# Refining an antibody Fv against archaeal Pcc1

The target was the archaeal transcription factor Pcc1, or possibly one domain of it. Its binding site lay mainly on β-strands rich in charged side chains, with a few residues in adjoining loops.

Target sequence: MMCLEADERKGIAELKLSKAFYPPKIINNAIKQFKGVKITKKEANGYFHITMKCENSSAEKLALEFCNYVLASMKTSLI

Starting Fv: VH: QVQLKESGPDLVQPSQTLSLTCTVSGFSLTDYDVHWVRQPPGKGLEWVGTLESDGDEYYNSALKSRLSISRDTSKNQVFLKLSSLETEDTAMYYCTRYAPYYRFFGGMDYWGQGTSVTVSS VL: DIQMTQTTSSLSASLGDRVTFSCRASQDIRSGLNWYQQKPDGTVKLLIFYADELQSGVPSRFSGSGSGTDYSLTIANLEQEDFATYFCQQRRSYPLTFGSGTKLEIK

All structures and binding outcomes described here were computed, not measured. Antibody residues carry the prefix H: (heavy) or L: (light) and are numbered sequentially along each chain; target residues have no prefix.

In the starting model, CDR-H3 formed backbone hydrogen bonds with E14 and T51, acidic CDR-H2 residues paired with K10, and the light chain engaged the region around E5 and K16. Each trial mutated the best design so far, the incumbent, and was compared with it.

## Trial 1: H:F105Y and L:R30H

H:F105 lay against C3, E5, E14, L15 and K16, with a backbone hydrogen bond to E14, while L:R30 formed a salt bridge with E5. The variant was flagged as probably far looser in predicted binding than the incumbent, and was dropped.

No reliable pose emerged. The added hydroxyl may have fitted poorly, or the salt bridge may have been missed.

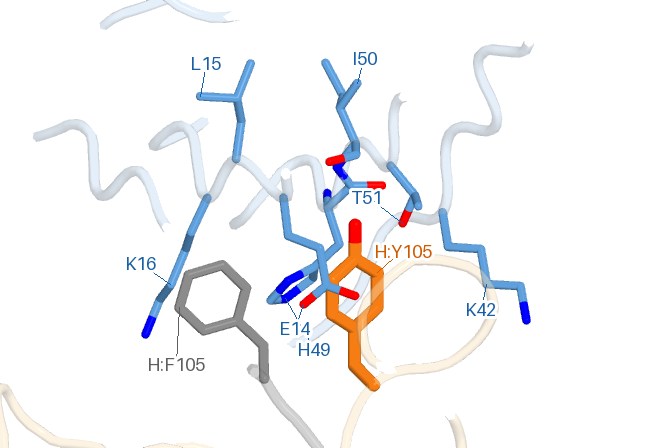
H:F105Y laid onto the incumbent's pose near E14, L15, K16 and H49, with the old side chain gray, the new one orange and target residues blue. Only one of the repeated predictions is pictured each time, with dashes for its possible hydrogen bonds; the text goes by what most predictions agree on, which may be fewer bonds.

## Trial 2: H:Y102R and H:R103I

H:Y102 grazed E14, K42 and H49. H:R103 rested against K10, despite their like charges, and made a backbone hydrogen bond to E14. The pair was a predicted loss for binding and was not kept.

H:R102 made a backbone hydrogen bond to E14, but H:I103 only brushed D7 and E14, and H:F105 left C3. Short, branched isoleucine may have suited this charged surface poorly.

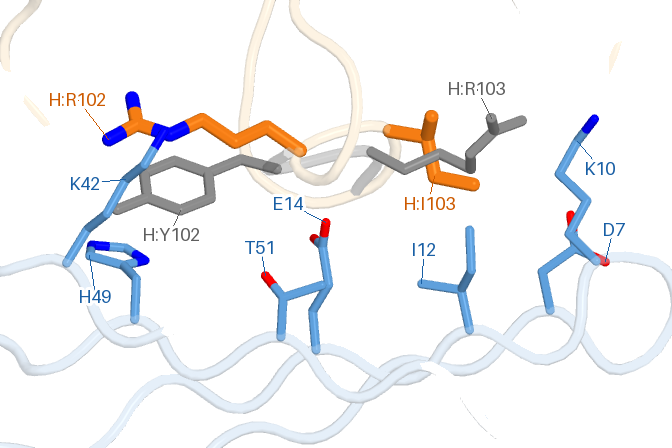
H:Y102R and H:R103I with D7, K10, E14 and K42.

## Trial 3: H:F104K and H:F105Y

H:F104 covered E5, A6, D7 and E14, beside H:F105 on the same strands. Scoring these mutations suggested far poorer predicted binding, so the incumbent stood.

The complex could not be modelled with confidence. Although lysine might seem suited to acidic neighbours, a flat ring spanning the strands may have mattered more. The recurring H:F105Y could equally have been responsible.

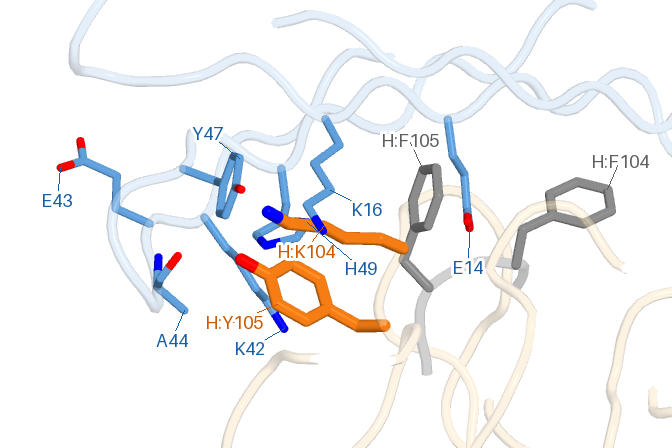
H:F104K and H:F105Y laid onto the incumbent's pose, with E14, K16, K42 and H49.

## Trial 4: H:E52W and H:F105Q

H:E52, in CDR-H2, formed a salt bridge with K10, and H:F105 spanned the patch from C3 to K16. The prediction flagged this variant as probably much looser than the incumbent, and it was discarded.

Again there was no dependable pose. Removing both a complementary charge and an aromatic ring plausibly disturbed separate anchors.

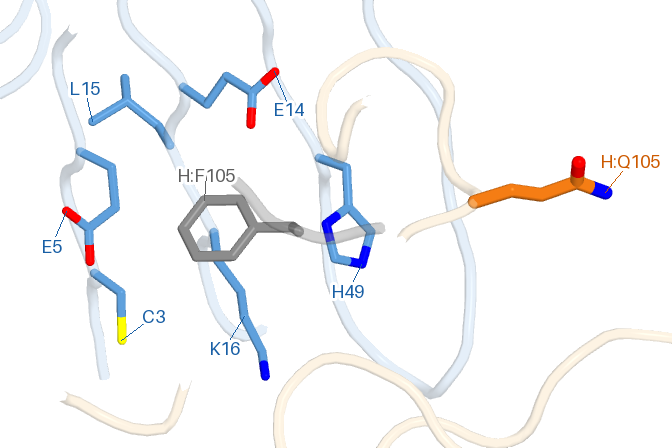
H:F105Q laid onto the incumbent's pose near C3, E5, E14 and K16.

## Trial 5: H:Y58D and H:Y102E

Both tyrosines made only glancing contact, H:Y58 in CDR-H2 with R9 and K10, and H:Y102 with E14, K42 and H49. The pair was a predicted gain for binding and became the incumbent.

H:E102 formed a salt bridge with K42, while H:D58 had no lasting contact. Among other shifts, H:F105 gained packing against H49 and H:F104 lost it against A6. The salt bridge was the likeliest benefit, though extra negative charge near R9 and K10 may also have helped.

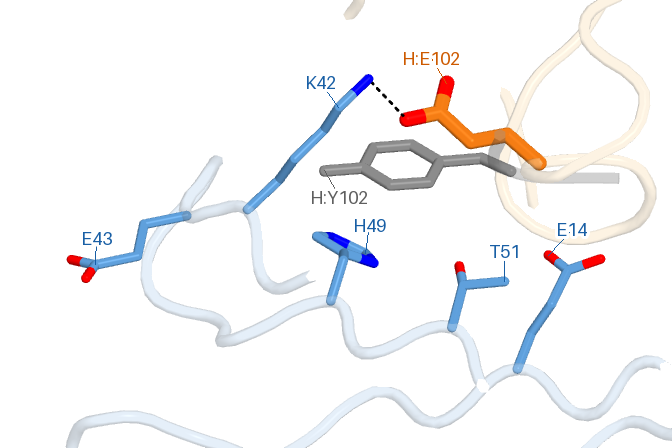
H:Y102E with E14, K42, H49 and T51.

## Trial 6: H:E102W and L:L96Y

H:E102 paired with K42, whereas L:L96, in CDR-L3, made no persistent target contact. Scoring the variant suggested much poorer predicted binding, and it was set aside.

H:W102 lay against K42 and H49, and L:Y96 remained unengaged. Despite some new packing nearby, H:R103 lost a salt bridge with D7, and H:F105 lost its H49 contact and its backbone hydrogen bond to E14. One or both larger rings may have displaced CDR-H3.

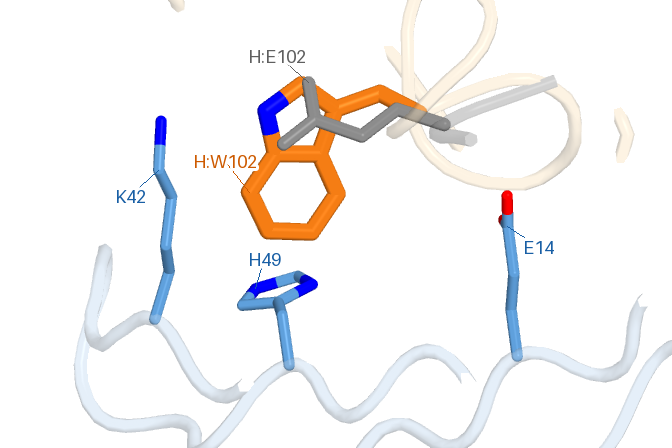
H:E102W with E14, K42 and H49.

## Trial 7: H:Y101T and H:E102W

H:Y101 rested on T51 and K53, with a backbone hydrogen bond to T51, and H:E102 held K42. The pair was flagged as probably far looser in the model, leaving the incumbent unchanged.

H:T101 had no stable contact, and H:W102 sat against K10 and I12. The bonds from H:R103 to D7 and from H:F105 to E14 vanished again, suggesting a poorly seated loop.

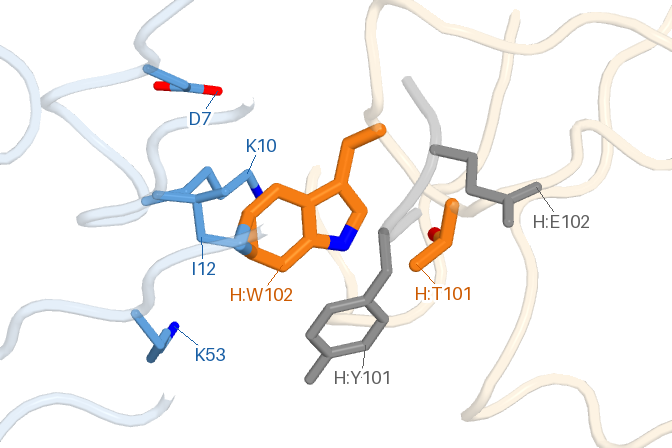
H:Y101T and H:E102W with D7, K10, I12 and K53, the old binder laid onto the new pose.

## Trial 8: H:P100A and H:E102W

H:P100, in CDR-H3, only skimmed I12, and H:E102 still paired with K42. This combination was a computed gain for binding and became the incumbent.

H:A100 likewise skimmed I12, but H:W102 now spread across T40, K42, H49, I50 and T51. H:R103 gained packing against K10 and I12, and H:F105 a backbone hydrogen bond to K42. Proline restricts the backbone, so its removal may have let the loop seat tryptophan without sacrificing neighbouring bonds. H:P100A was not tested alone, however.

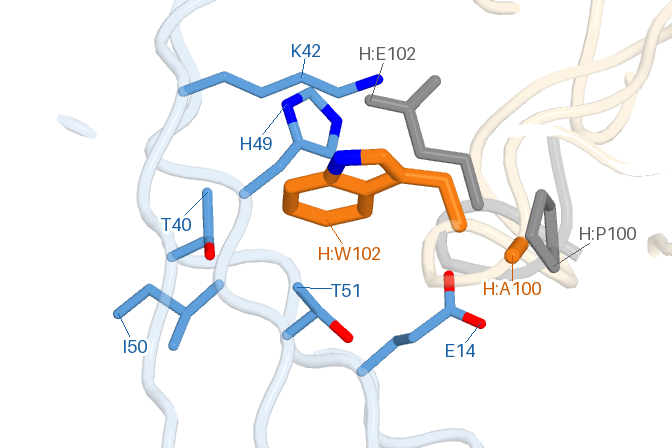
H:P100A and H:E102W with T40, K42, H49, I50 and T51.

## Trial 9: H:D58E

By now H:D58 formed a salt bridge with R9. Scoring the mutation suggested essentially unchanged predicted binding, so aspartate stayed.

H:E58 kept the bridge, while H:Y101 lost contact with I12 and H:W102 with T40. The flexible R9 side chain could apparently accommodate either acid.

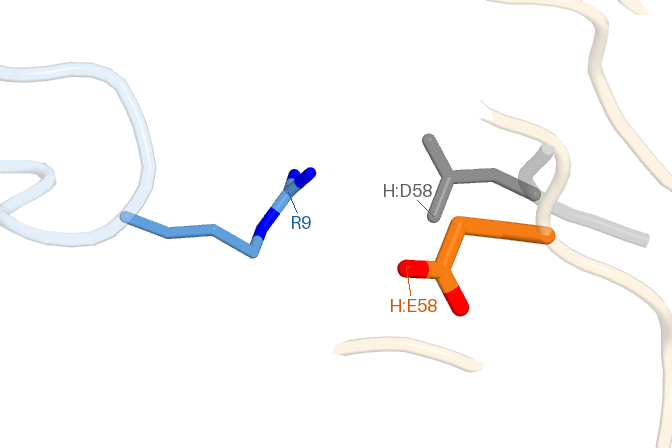
H:D58E beside R9.

## Trial 10: H:W102E and H:R103Y

H:W102 covered the patch around K42 and H49, while H:R103 paired with D7 and lay along K10 and I12. The prediction flagged the variant as probably looser than the incumbent, and it was dropped.

H:E102 recovered the K42 salt bridge, but H:Y103 kept only the backbone hydrogen bond to E14, and H:F105 lost its bond to K42. The recovered bridge seemingly did not repay the lost packing and D7 pairing.

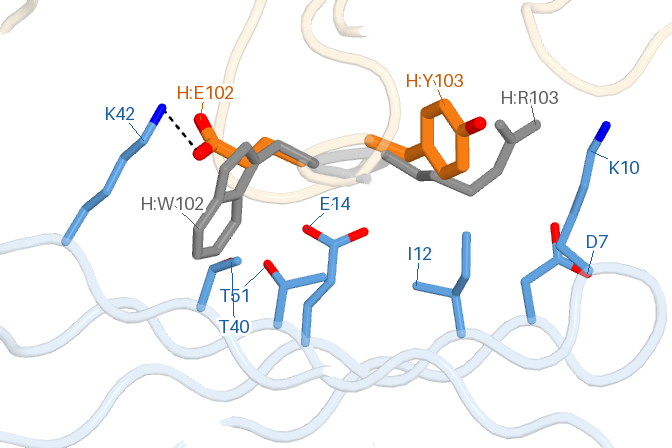
H:W102E and H:R103Y with D7, K10, I12, E14 and K42.

## Trial 11: H:D54K and H:F105A

H:D54, in CDR-H2, formed a salt bridge with K10. H:F105 contacted E5, E14, L15, K16 and H49. The pair was a large predicted loss for binding and was rejected.

The Fv could not be placed reliably. Lysine probably repelled K10, and alanine would have left the ring's space empty; either might have sufficed.

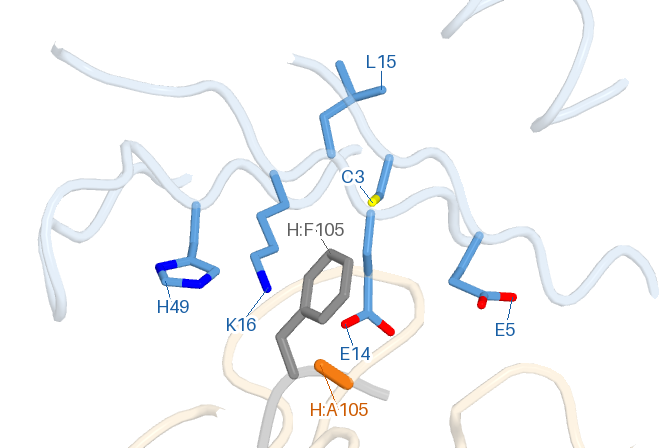
H:F105A laid onto the incumbent's pose near E5, E14, L15, K16 and H49.

## Trial 12: H:E52L and H:A100T

H:E52 formed salt bridges with R9 and K10, while H:A100 lightly touched I12. Scoring these mutations suggested far poorer predicted binding, and the incumbent remained.

No trustworthy pose resulted, although H:F105 was retained. Leucine could not pair with the basic loop, and β-branched threonine may have constrained CDR-H3.

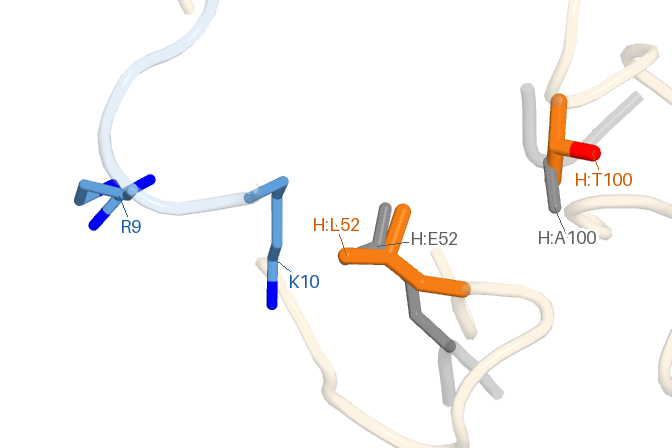
H:E52L and H:A100T with R9 and K10.

## Trial 13: H:W102N and H:R103K

H:W102 lay across the strands bearing K42 and T51, and H:R103 engaged D7, K10, I12 and E14. The variant was flagged as probably much looser in predicted binding and was not kept.

H:N102 merely grazed E14, K42 and T51. H:K103 retained only the backbone hydrogen bond to E14, and H:E52 lost its bridge to R9. Asparagine probably offered too little surface, and lysine, despite its charge, did not reproduce arginine's contacts.

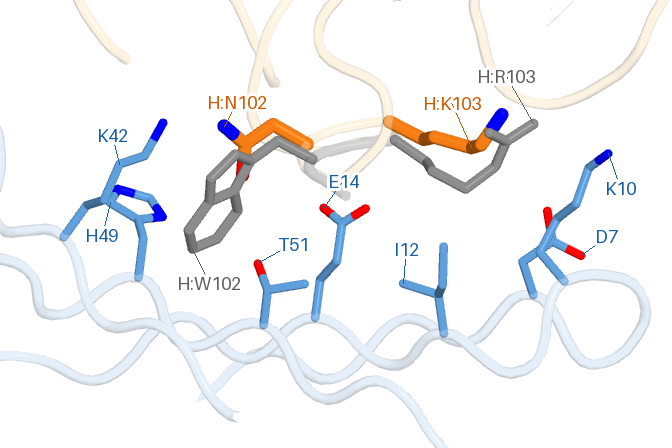
H:W102N and H:R103K with D7, E14, K42 and T51.

## Trial 14: H:F104L and L:Y50Q

H:F104 rested on E5 and E14, while L:Y50, in CDR-L2, lay against E5 and hydrogen-bonded to it. The pair was a large computed loss for binding and was discarded.

The pose was too uncertain to interpret. Leucine preserved hydrophobicity and glutamine the capacity to hydrogen-bond, so ring shape may have mattered at one or both positions.

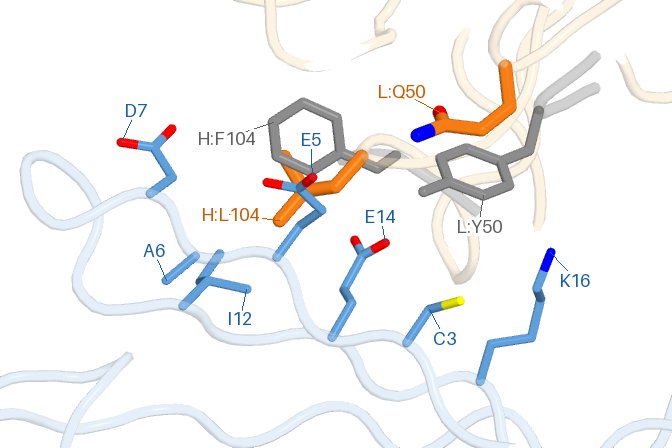
H:F104L and L:Y50Q with E5, D7, E14 and K16.

## Trial 15: H:Y101T

H:Y101 lay against I12 and K53 and made a backbone hydrogen bond to T51. Scoring this single mutation suggested better predicted binding, and the variant became the incumbent.

H:T101 kept the backbone bond but gave up the ring's packing; H:D54 also lost packing against K10, and H:W102 against T40. These contacts did not explain the gain. The much poorer variant of trial 7 differed only in retaining H:P100, suggesting that the threonine and tryptophan together needed a less constrained loop.

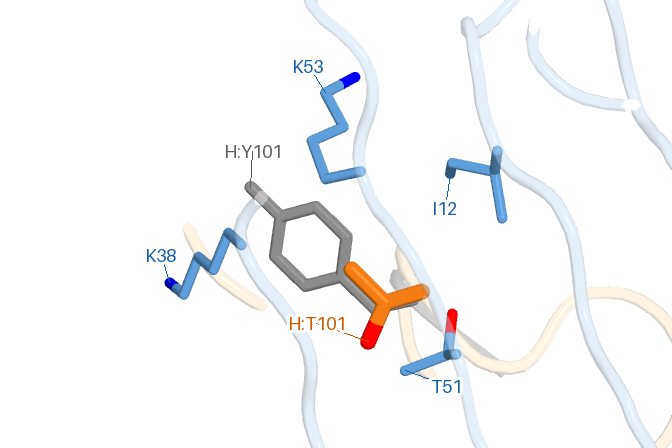
H:Y101T with I12, K38, T51 and K53.

## What the predictions favor

The best design came from trial 15. It carried H:Y58D, H:P100A, H:Y101T and H:Y102W, had a confidently modelled interface, and was predicted to bind far better than the start.

Final Fv: VH: QVQLKESGPDLVQPSQTLSLTCTVSGFSLTDYDVHWVRQPPGKGLEWVGTLESDGDEDYNSALKSRLSISRDTSKNQVFLKLSSLETEDTAMYYCTRYAATWRFFGGMDYWGQGTSVTVSS VL: DIQMTQTTSSLSASLGDRVTFSCRASQDIRSGLNWYQQKPDGTVKLLIFYADELQSGVPSRFSGSGSGTDYSLTIANLEQEDFATYFCQQRRSYPLTFGSGTKLEIK

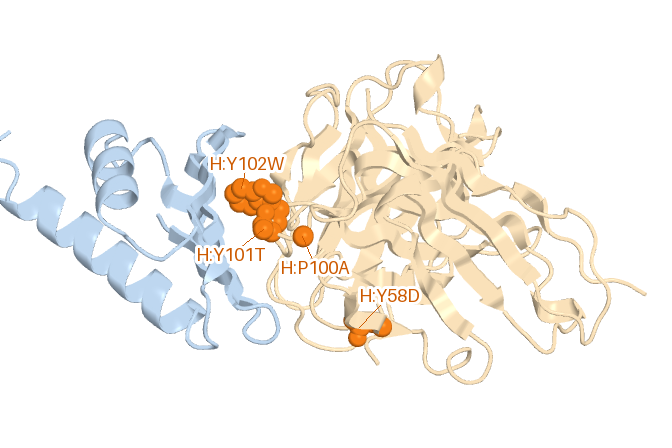
The final complex, with the target pale blue, the binder pale orange and side chains that differ from the start as orange spheres.

The predictions favored a CDR-H3 held by backbone hydrogen bonds to E14, K42 and T51. Its preferred side chains were small at H:A100 and H:T101, followed by a broad ring at H:W102 over K42 and H49 to T51. H:R103 reached D7, and the rings of H:F104 and H:F105 covered E5 and E14.

Around this core, the favored design matched charges. Acidic H:E52, H:D54, H:D56 and H:D58 faced R9 and K10, with glutamate serving about equally at the last position. L:D52 and L:E53 paired with K16, while L:R92 and the hydrogen-bonding L:Y50 engaged E5.

The predictions disfavored variants that replaced either phenylalanine or H:R103, removed acids facing K10, or combined H:W102 with H:P100. Because those mutations came in pairs, their individual costs mostly remained uncertain. The clearest preference was for alanine over proline ahead of H:T101 and H:W102.